# Designing a minibinder against a phage tail assembly protein

The target is a phage tail assembly protein, or possibly one domain of it: MTTKKLPDYLKLNEQTGHIDITLARPLNVDGANVTVLRMREPTVADQEVAVDAAGSDASREIAMFANLCEVSPDQIRKMALRDYKRLQEAFVNFTI

The starting binder is: SRRLSPEERREKRAALLAAYDRAREALERAERGDLSELDRAVGSFKAVFDDVVRSTGGARIANLLSSRSLIQVFIEQNSREEVSEFFDRITA

This is the structural model for those sequences.
């Protein structure tokens, strides 16, 4: 893992490896307004599922983020674009 | 899974870093309002990046950096030195 500084809306938990993402716009998840999503660290199994998935690159990416954040793909699709970029930034941190 | 020869490593690292440099220049222009080169430069980096990942047998989490926008985030978040270190990790 790199020692680079994370933006203030990303919080890495060193013990569990997950990243908490603070959202700029609350997301409705099953009737609750959520302001933080937790992205768990991807496993080899998560990679296998994502690589084998059908669909466009965009659809597979949304499905992958939904899985890692334990929300539905449709909930990801309803996010503000600026918050979606925060998920992308969190994910890239795991690949380094 | 095929390991790269020393010559192949040198050539692919150089190609990746050259494409990174051009993508960084395009991002800096974009910050000043000039978007004319951004899409092409990020796309060129992605092509080289994908080639490097494929040359390692393709089994790494890096295969999941498949979208152009996710690759742009990768470029934005990493220095030239960090990209070179990343190359070392995935080709080791």
């Amino acid at each position: 893992m790199t020692t680079k500084k994370l933006p203030d809306y990303l919080k890495l938990n060193e013990q569990t490896g997950h990243i908490d993402i603070t959202l700029a716009r609350p997301l409705n998840v099953d009737g609750a307004n959520v302001t933080v999503l937790r992205m768990r660290e991807p496993t080899v199994a998560d990679q296998e599922v994502a690589v084998d998935a059908a669909g466009s690159d965009a659809s597979r990416e949304i499905a992958m983020f939904a899985n890692l954040c334990e929300v539905s793909p449709d909930q990801i699709r309803k996010m503000a674009l600026r918050d979606y970029k925060r998920l992308q930034e969190a994910f890239v941190n795991f690949t380094i | 899974s095929r390991r790269l020869s020393p010559e192949e490593r040198r050539e692919k690292r150089a190609a990746l870093l050259a494409a990174y440099d051009r993508a960084r220049e395009a991002l800096e222009r974009a910050e000043r309002g000039d978007l004319s080169e951004l899409d092409r430069a990020v796309g060129s980096f992605k092509a080289v990046f994908d080639d490097v990942v494929r040359s390692t047998g393709g089994a790494r989490i890096a295969n999941l950096l498949s979208s152009r926008s996710l690759i742009q985030v990768f470029i934005e978040q990493n220095s030239r030195e960090e990209v070179s270190e990343f190359f070392d990790r995935i080709t080791a």

All structures and effects described here come from computation, and none was measured in an experiment.

Step 1. Ala59Gln+Gln77Phe alters helices 3 and 4 of the starting binder. Ala59 only grazes target Gln47, while Gln77 hydrogen-bonds to target Lys4 through the backbone and packs against Glu89 and Val92. Predicted affinity falls sharply, and no reliable bound arrangement emerges. A bulky, nonpolar ring may suit the charged surroundings of position 77 poorly, though either substitution could be responsible.

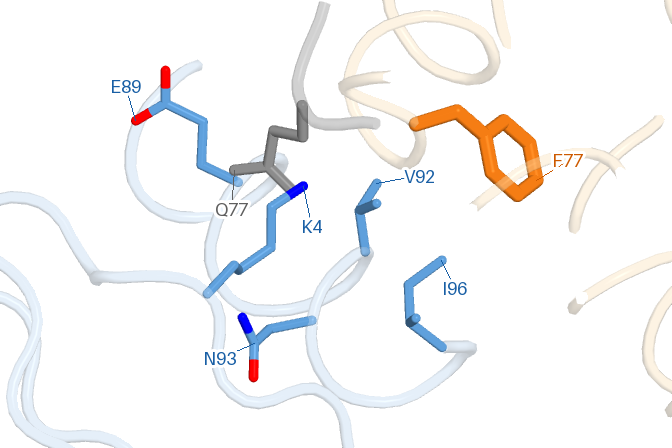
Gln77Phe overlaid on the earlier pose near target Lys4, Glu89 and Val92, with the old side chain gray, the new one orange and target residues blue. Here and below, any dashes link polar atoms that lie close in one sampled model; only those that persist from model to model count as bonds in the text.

Step 2. Phe74Glu+Glu76Arg changes two residues in binder helix 4. Phe74 rests on target Val92, and Glu76 forms a salt bridge with target Lys85. The variant is predicted to bind far more weakly, and its placement is uncertain. Both changes are plausible causes: one puts a charge against a hydrophobic side chain, and the other sets a positive charge opposite a lysine.

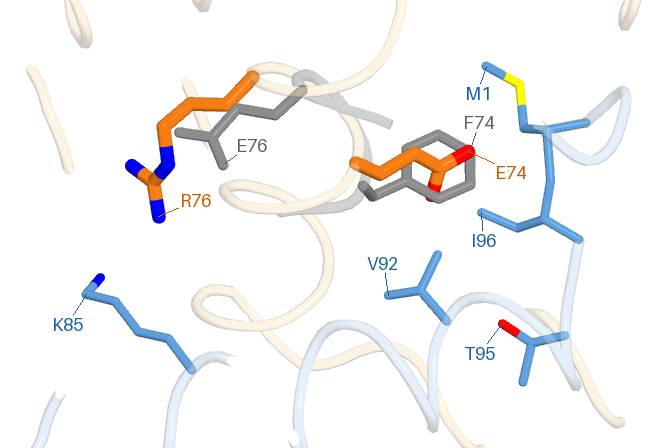
Phe74Glu+Glu76Arg with target Lys85, Val92 and Thr95.

Step 3. Ala59His+Leu64Ser falls within binder helix 3, where Ala59 brushes target Gln47 and Leu64 packs against target Gln47, Met64 and Phe91. The pair is predicted to diminish binding, with no dependable model of the complex. Serine is probably too small and polar to cover this largely hydrophobic patch, although the histidine may contribute. The starting design remains the current lead.

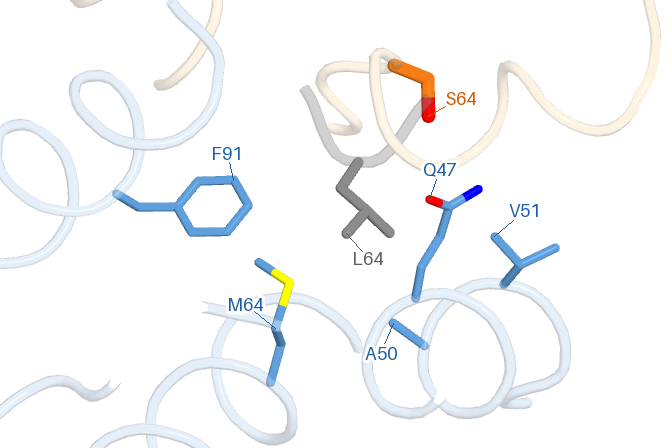
Leu64Ser overlaid on the earlier pose beside target Gln47, Met64 and Phe91.

Step 4. Arg68Pro+Phe74Trp+Gln77His reworks binder helix 4. Arg68 has no stable target contact, Phe74 lies on target Val92, and Gln77 meets target Lys4, Glu89 and Val92. Predicted affinity rises, and this variant becomes the current lead. Trp74 keeps the Val92 contact and adds a hydrogen bond to target Thr95. His77 retains the backbone bond to Lys4, packs on Lys4 and Val92, and hydrogen-bonds to target Asn93. Pro68 makes no lasting contact, and binder Asn78 loses its bond to Lys4. Rings that can both pack and hydrogen-bond seem to suit this partly polar surface, though the three effects cannot be separated.

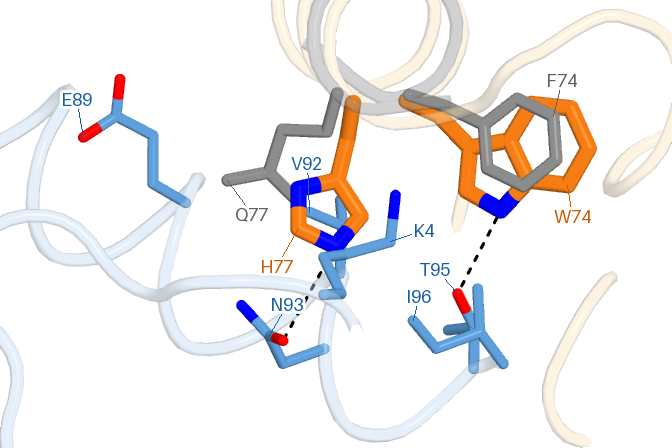
Gln77His and Phe74Trp among target Lys4, Val92, Asn93 and Thr95.

Step 5. Ala59Asp+Arg60Glu makes binder helix 3 more acidic. In the current lead, Ala59 has no consistent partner and Arg60 only skims target Gln47. The variant is predicted to bind more tightly, and both substitutions are kept. Asp59 now brushes Gln47 and Glu60 makes a backbone hydrogen bond to it, while binder Leu64 loses contact with target Ala50. A backbone bond needs no particular side chain, so the benefit may come from a small shift of the helix or from its altered charge.

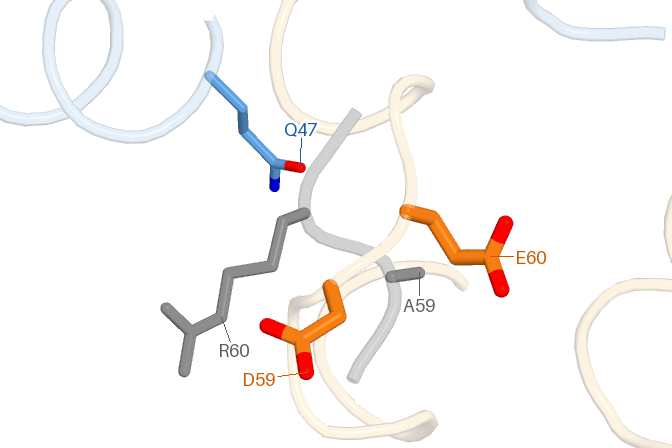
Arg60Glu and Ala59Asp beside target Gln47.

Step 6. Glu25Ala+Ser44Asp+Thr56Val+Ser66Asn spans binder helices 1 and 2 and the loop after helix 3. Of the old residues, only Ser66 reaches the target, lightly touching its Asp57 and Arg60. Together the substitutions are predicted to boost binding, and all four are carried forward. Asn66 merely grazes Asp57, and the others still lack steady contacts. Elsewhere, binder Leu64 gains packing on target Thr95, Leu65 on Val92, and His77 a hydrogen bond to Glu89. The effect appears indirect, perhaps a change in how the binder settles onto the target.

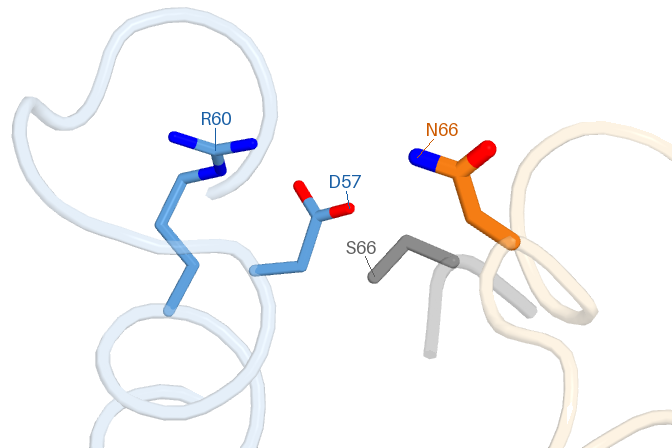
Ser66Asn near target Asp57 and Arg60.

Step 7. Leu70Met+His77Glu+Arg89Ile affects binder helices 4 and 5. Leu70 nestles among target Glu61, Gln88, Phe91 and Val92; His77 engages target Lys4, Glu89, Val92 and Asn93; and Arg89 lies against target Ile96. Predicted affinity falls steeply, leaving no trustworthy bound model. Glu77 would give up the ring and could repel target Glu89, but the other two changes also disturb established contacts.

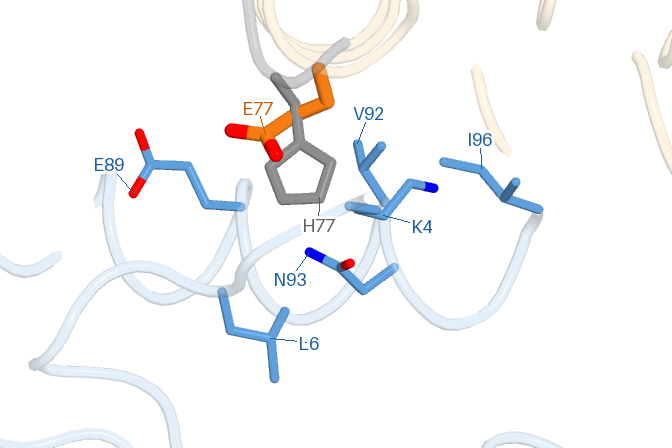
His77Glu with target Lys4, Glu89, Val92 and Asn93.

Step 8. Asp50Phe+Ser84Asp replaces residues in binder helices 2 and 5 that have no regular contact with the target. This variant is predicted to bind much more weakly. Neither new residue holds a target contact either, so the interface does not explain the loss. An effect on the binder's own fold is possible.

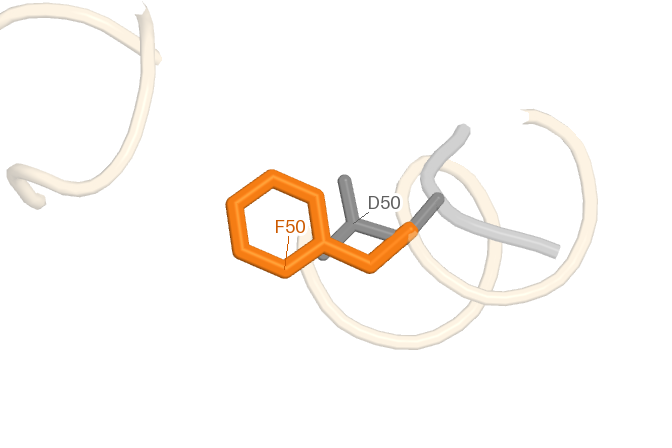
Asp50Phe, with no target residue near enough to be drawn.

Step 9. Leu64Met+Glu82Asp makes two conservative changes. Binder Leu64, in helix 3, packs on target Phe91 and Thr95, while Glu82, in helix 5, packs and forms a salt bridge with target Lys4. Predicted affinity rises, making this the current lead. Binder Met64 keeps both partners and also reaches target Phe94. Asp82 preserves the Lys4 interactions, and binder Glu60 loses its backbone bond to target Gln47. The longer, flexible methionine may fit the aromatic patch better, though the shorter acid could also help.

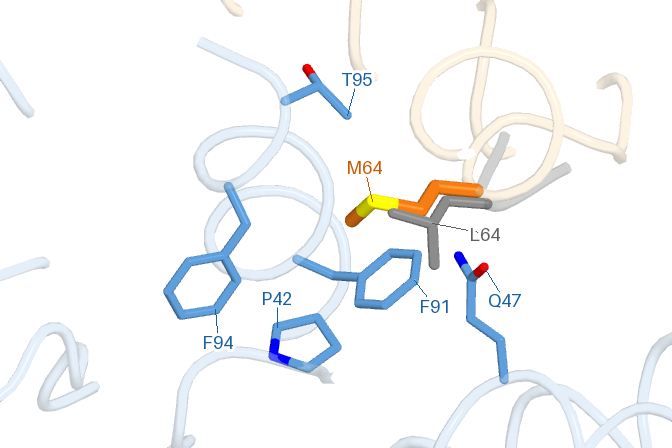
Leu64Met against target Phe91, Phe94 and Thr95.

Step 10. Glu60Leu+Phe86Ala changes two lightly engaged binder residues. Glu60 skims target Val44 and Gln47, and Phe86, in helix 5, skims target Thr95 and Ile96. The pair is predicted to diminish binding greatly. Leu60 packs on Gln47, and Ala86 just reaches Ile96. Despite some new contacts elsewhere, binder Ile61, Met64 and Leu65 lose their packing on target Thr95, Phe91 and Val92, respectively. Removing the large ring or drawing helix 3 toward Gln47 may unseat these hydrophobic contacts.

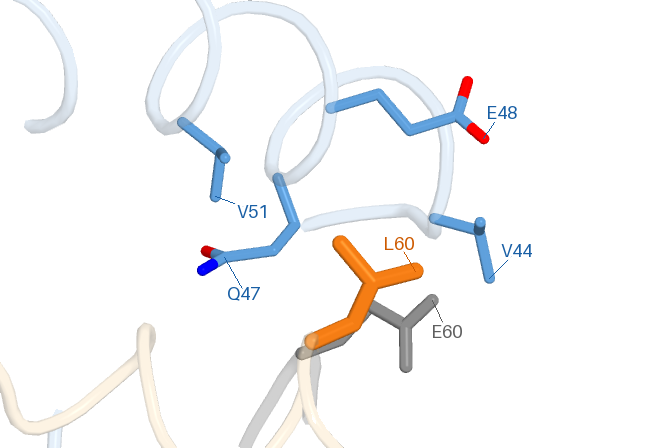
Glu60Leu near target Val44, Gln47 and Glu48, with the old binder overlaid on the new pose.

Step 11. Val73Leu+Arg89Leu introduces leucines into binder helices 4 and 5. Val73 sits among target Lys85, Gln88, Glu89 and Val92, while Arg89 packs on target Ile96 and hydrogen-bonds to its backbone. Predicted affinity falls heavily, and the binder cannot be placed with confidence. Leucine may crowd the space that valine fills, and at position 89 it cannot supply arginine's side-chain hydrogen bond.

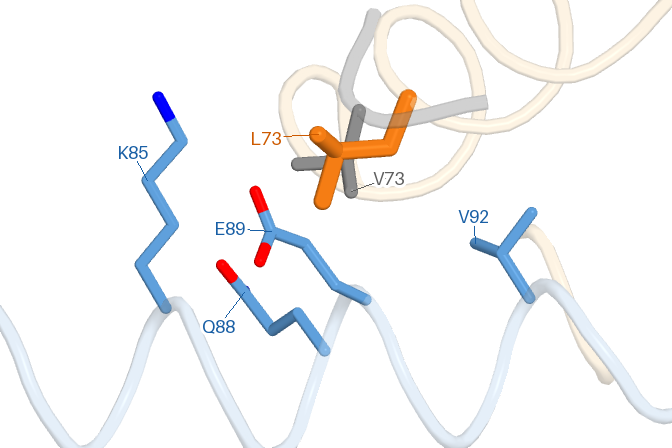
Val73Leu among target Lys85, Gln88, Glu89 and Val92.

Step 12. Leu65Met+Asn78Leu alters the loops on either side of binder helix 4. Leu65 packs on target Val92 and Thr95, and Asn78 hydrogen-bonds to target Lys4 in the current lead. The variant is predicted to bind far more weakly. Met65 trades Val92 for target Phe91, and Leu78 rests on target Ile96 with no bond to Lys4. Binder Ile61 and Met64 come off Thr95, and Leu70 comes off Val92, suggesting that the new packing is gained at the cost of the central fit.

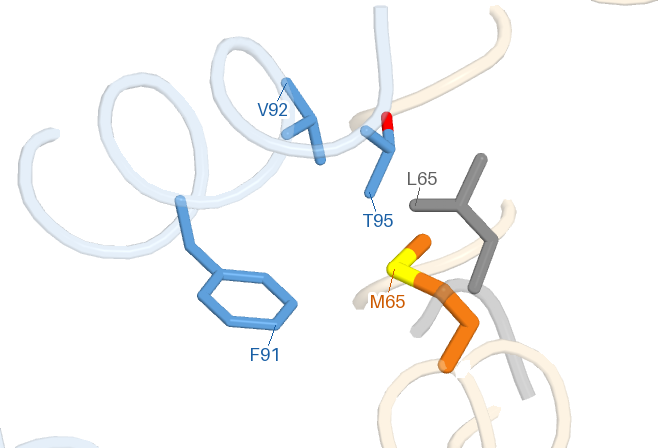
Leu65Met with target Phe91, Val92 and Thr95.

Step 13. Leu70Met+Phe86Tyr revisits two binder positions. Leu70 contacts target Glu61, Gln88, Phe91 and Val92, while Phe86 lightly touches target Thr95 and Ile96. A large fall in predicted affinity follows. Met70 reaches target Phe65 but loses Val92, and Tyr86 packs on Ile96. Binder Leu65 also leaves Val92, and Ile61 and Met64 leave Thr95. Branched leucine may fit position 70 better, consistent with step 7, but methionine is not tested alone in either step.

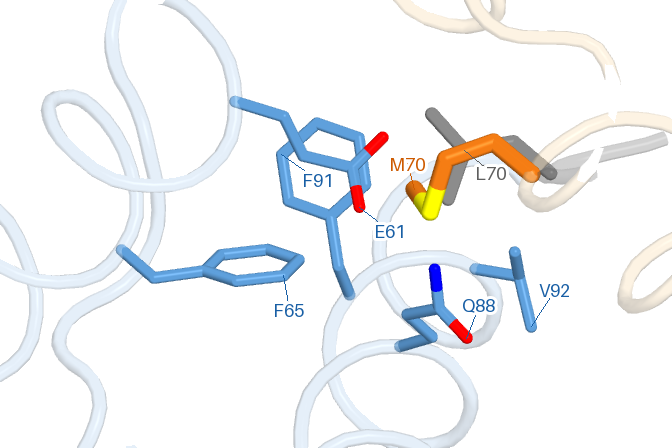
Leu70Met among target Glu61, Phe65, Gln88, Phe91 and Val92.

Step 14. Glu60Met+Leu65Met+Ser69Ala+Asp82His ranges across the binding face. Binder Glu60 grazes target Val44 and Gln47, Leu65 packs on Val92 and Thr95, Ser69 hydrogen-bonds to Gln88, and Asp82 pairs with Lys4. The set is predicted to diminish binding severely. Met60 packs on Val44 and Met65 adds target Ile96, but Ala69 and His82 forfeit the hydrogen bond and salt bridge. Binder Trp74 and His77 also lose their bonds to Thr95 and Lys4, and Ile61 slips off Thr95. The added packing apparently cannot offset these losses.

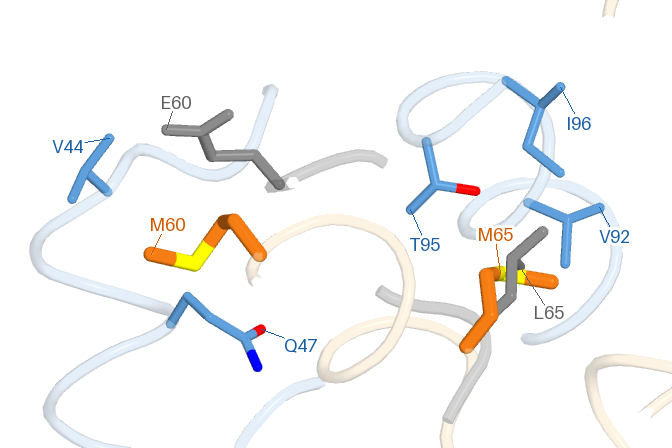
Leu65Met and Glu60Met with target Val44, Gln47, Val92, Thr95 and Ile96.

Step 15. Glu60Lys+Asp82His replaces two acidic binder residues: Glu60, which brushes target Val44 and Gln47, and Asp82, the salt-bridge partner of target Lys4. Predicted affinity falls a long way. Lys60 makes a backbone bond to Gln47, packs on target Gln47, Glu48 and Val51, and forms a salt bridge with Glu48. His82 packs on target Thr2 and Lys4 without a salt bridge. Binder Ile61 and Met64 again lose Thr95, and Leu65 loses Val92. New contacts at the edge seem a poor exchange for the central packing and the Lys4 charge pair.

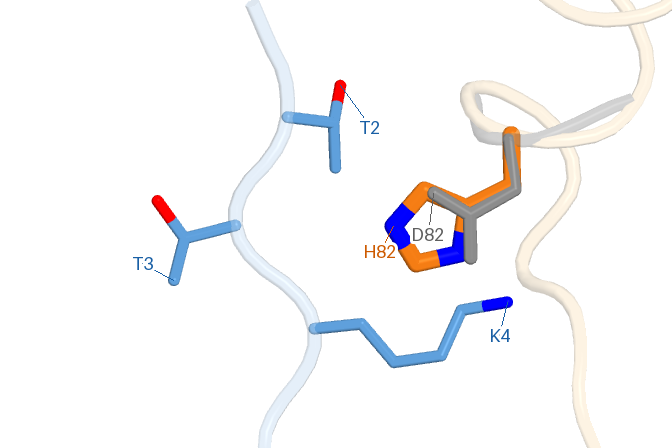
Asp82His near target Thr2, Thr3 and Lys4, with the old binder overlaid on the new pose.

Step 16. Met64Leu+Leu65Asp+Leu70Arg+Glu81Lys changes binder residues on both sides of the interface's center. Met64, Leu65 and Leu70 together cover target Phe91, Val92, Phe94 and Thr95, while Glu81, in helix 5, packs on and hydrogen-bonds to target Thr2. The variant is predicted to bind much more weakly, with no convincing bound arrangement. Leucine at 64 was tolerated earlier, so burying charges at 65 and 70 is the likelier cause, perhaps compounded by the charge reversal at 81.

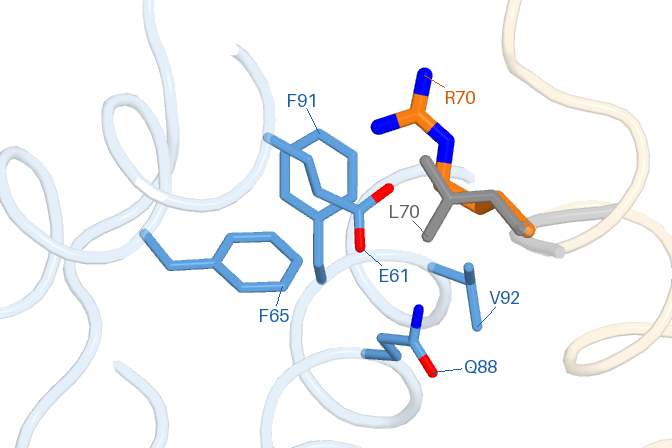
Leu70Arg overlaid on the earlier pose among target Glu61, Gln88, Phe91 and Val92.

The best design is the lead from step 9, which combines the substitutions of steps 4, 5, 6 and 9. It has a confidently modelled interface and is predicted to bind far more tightly than the starting binder. Its sequence is: SRRLSPEERREKRAALLAAYDRARAALERAERGDLSELDRAVGDFKAVFDDVVRSVGGDEIANMLNSPSLIQVWIEHNSREDVSEFFDRITA

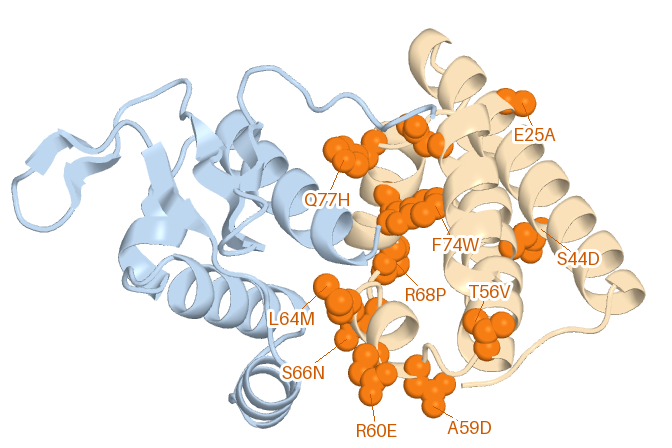
The final complex, with the target pale blue, the binder pale orange and the side chains that differ from the start as orange spheres.

The predictions favor close hydrophobic packing on the target's C-terminal helix, around Phe91, Val92, Phe94 and Thr95. The binder supplies it with Ile61, a flexible Met64, and branched Leu65, Leu70 and Val73. Beside these, the favored side chains at 74 and 77 are rings that also hydrogen-bond: tryptophan to target Thr95 and histidine to target Asn93.

Around this center, the models favor matched polar partners. Acidic binder residues at 76 and 82 pair with target Lys85 and Lys4. Binder Ser69 bonds to Gln88, Asn78 to Lys4, Glu81 and Glu85 to Thr2, and Arg89 to the backbone of Ile96.

The predictions argue against charged or small polar residues in the hydrophobic center, against removing the acids that face target lysines, and against gaining contacts near target Gln47 while loosening those on Val92 and Thr95. They also suggest that positions away from the interface can matter. Because every substitution was tested with others, these preferences are inferences from combinations.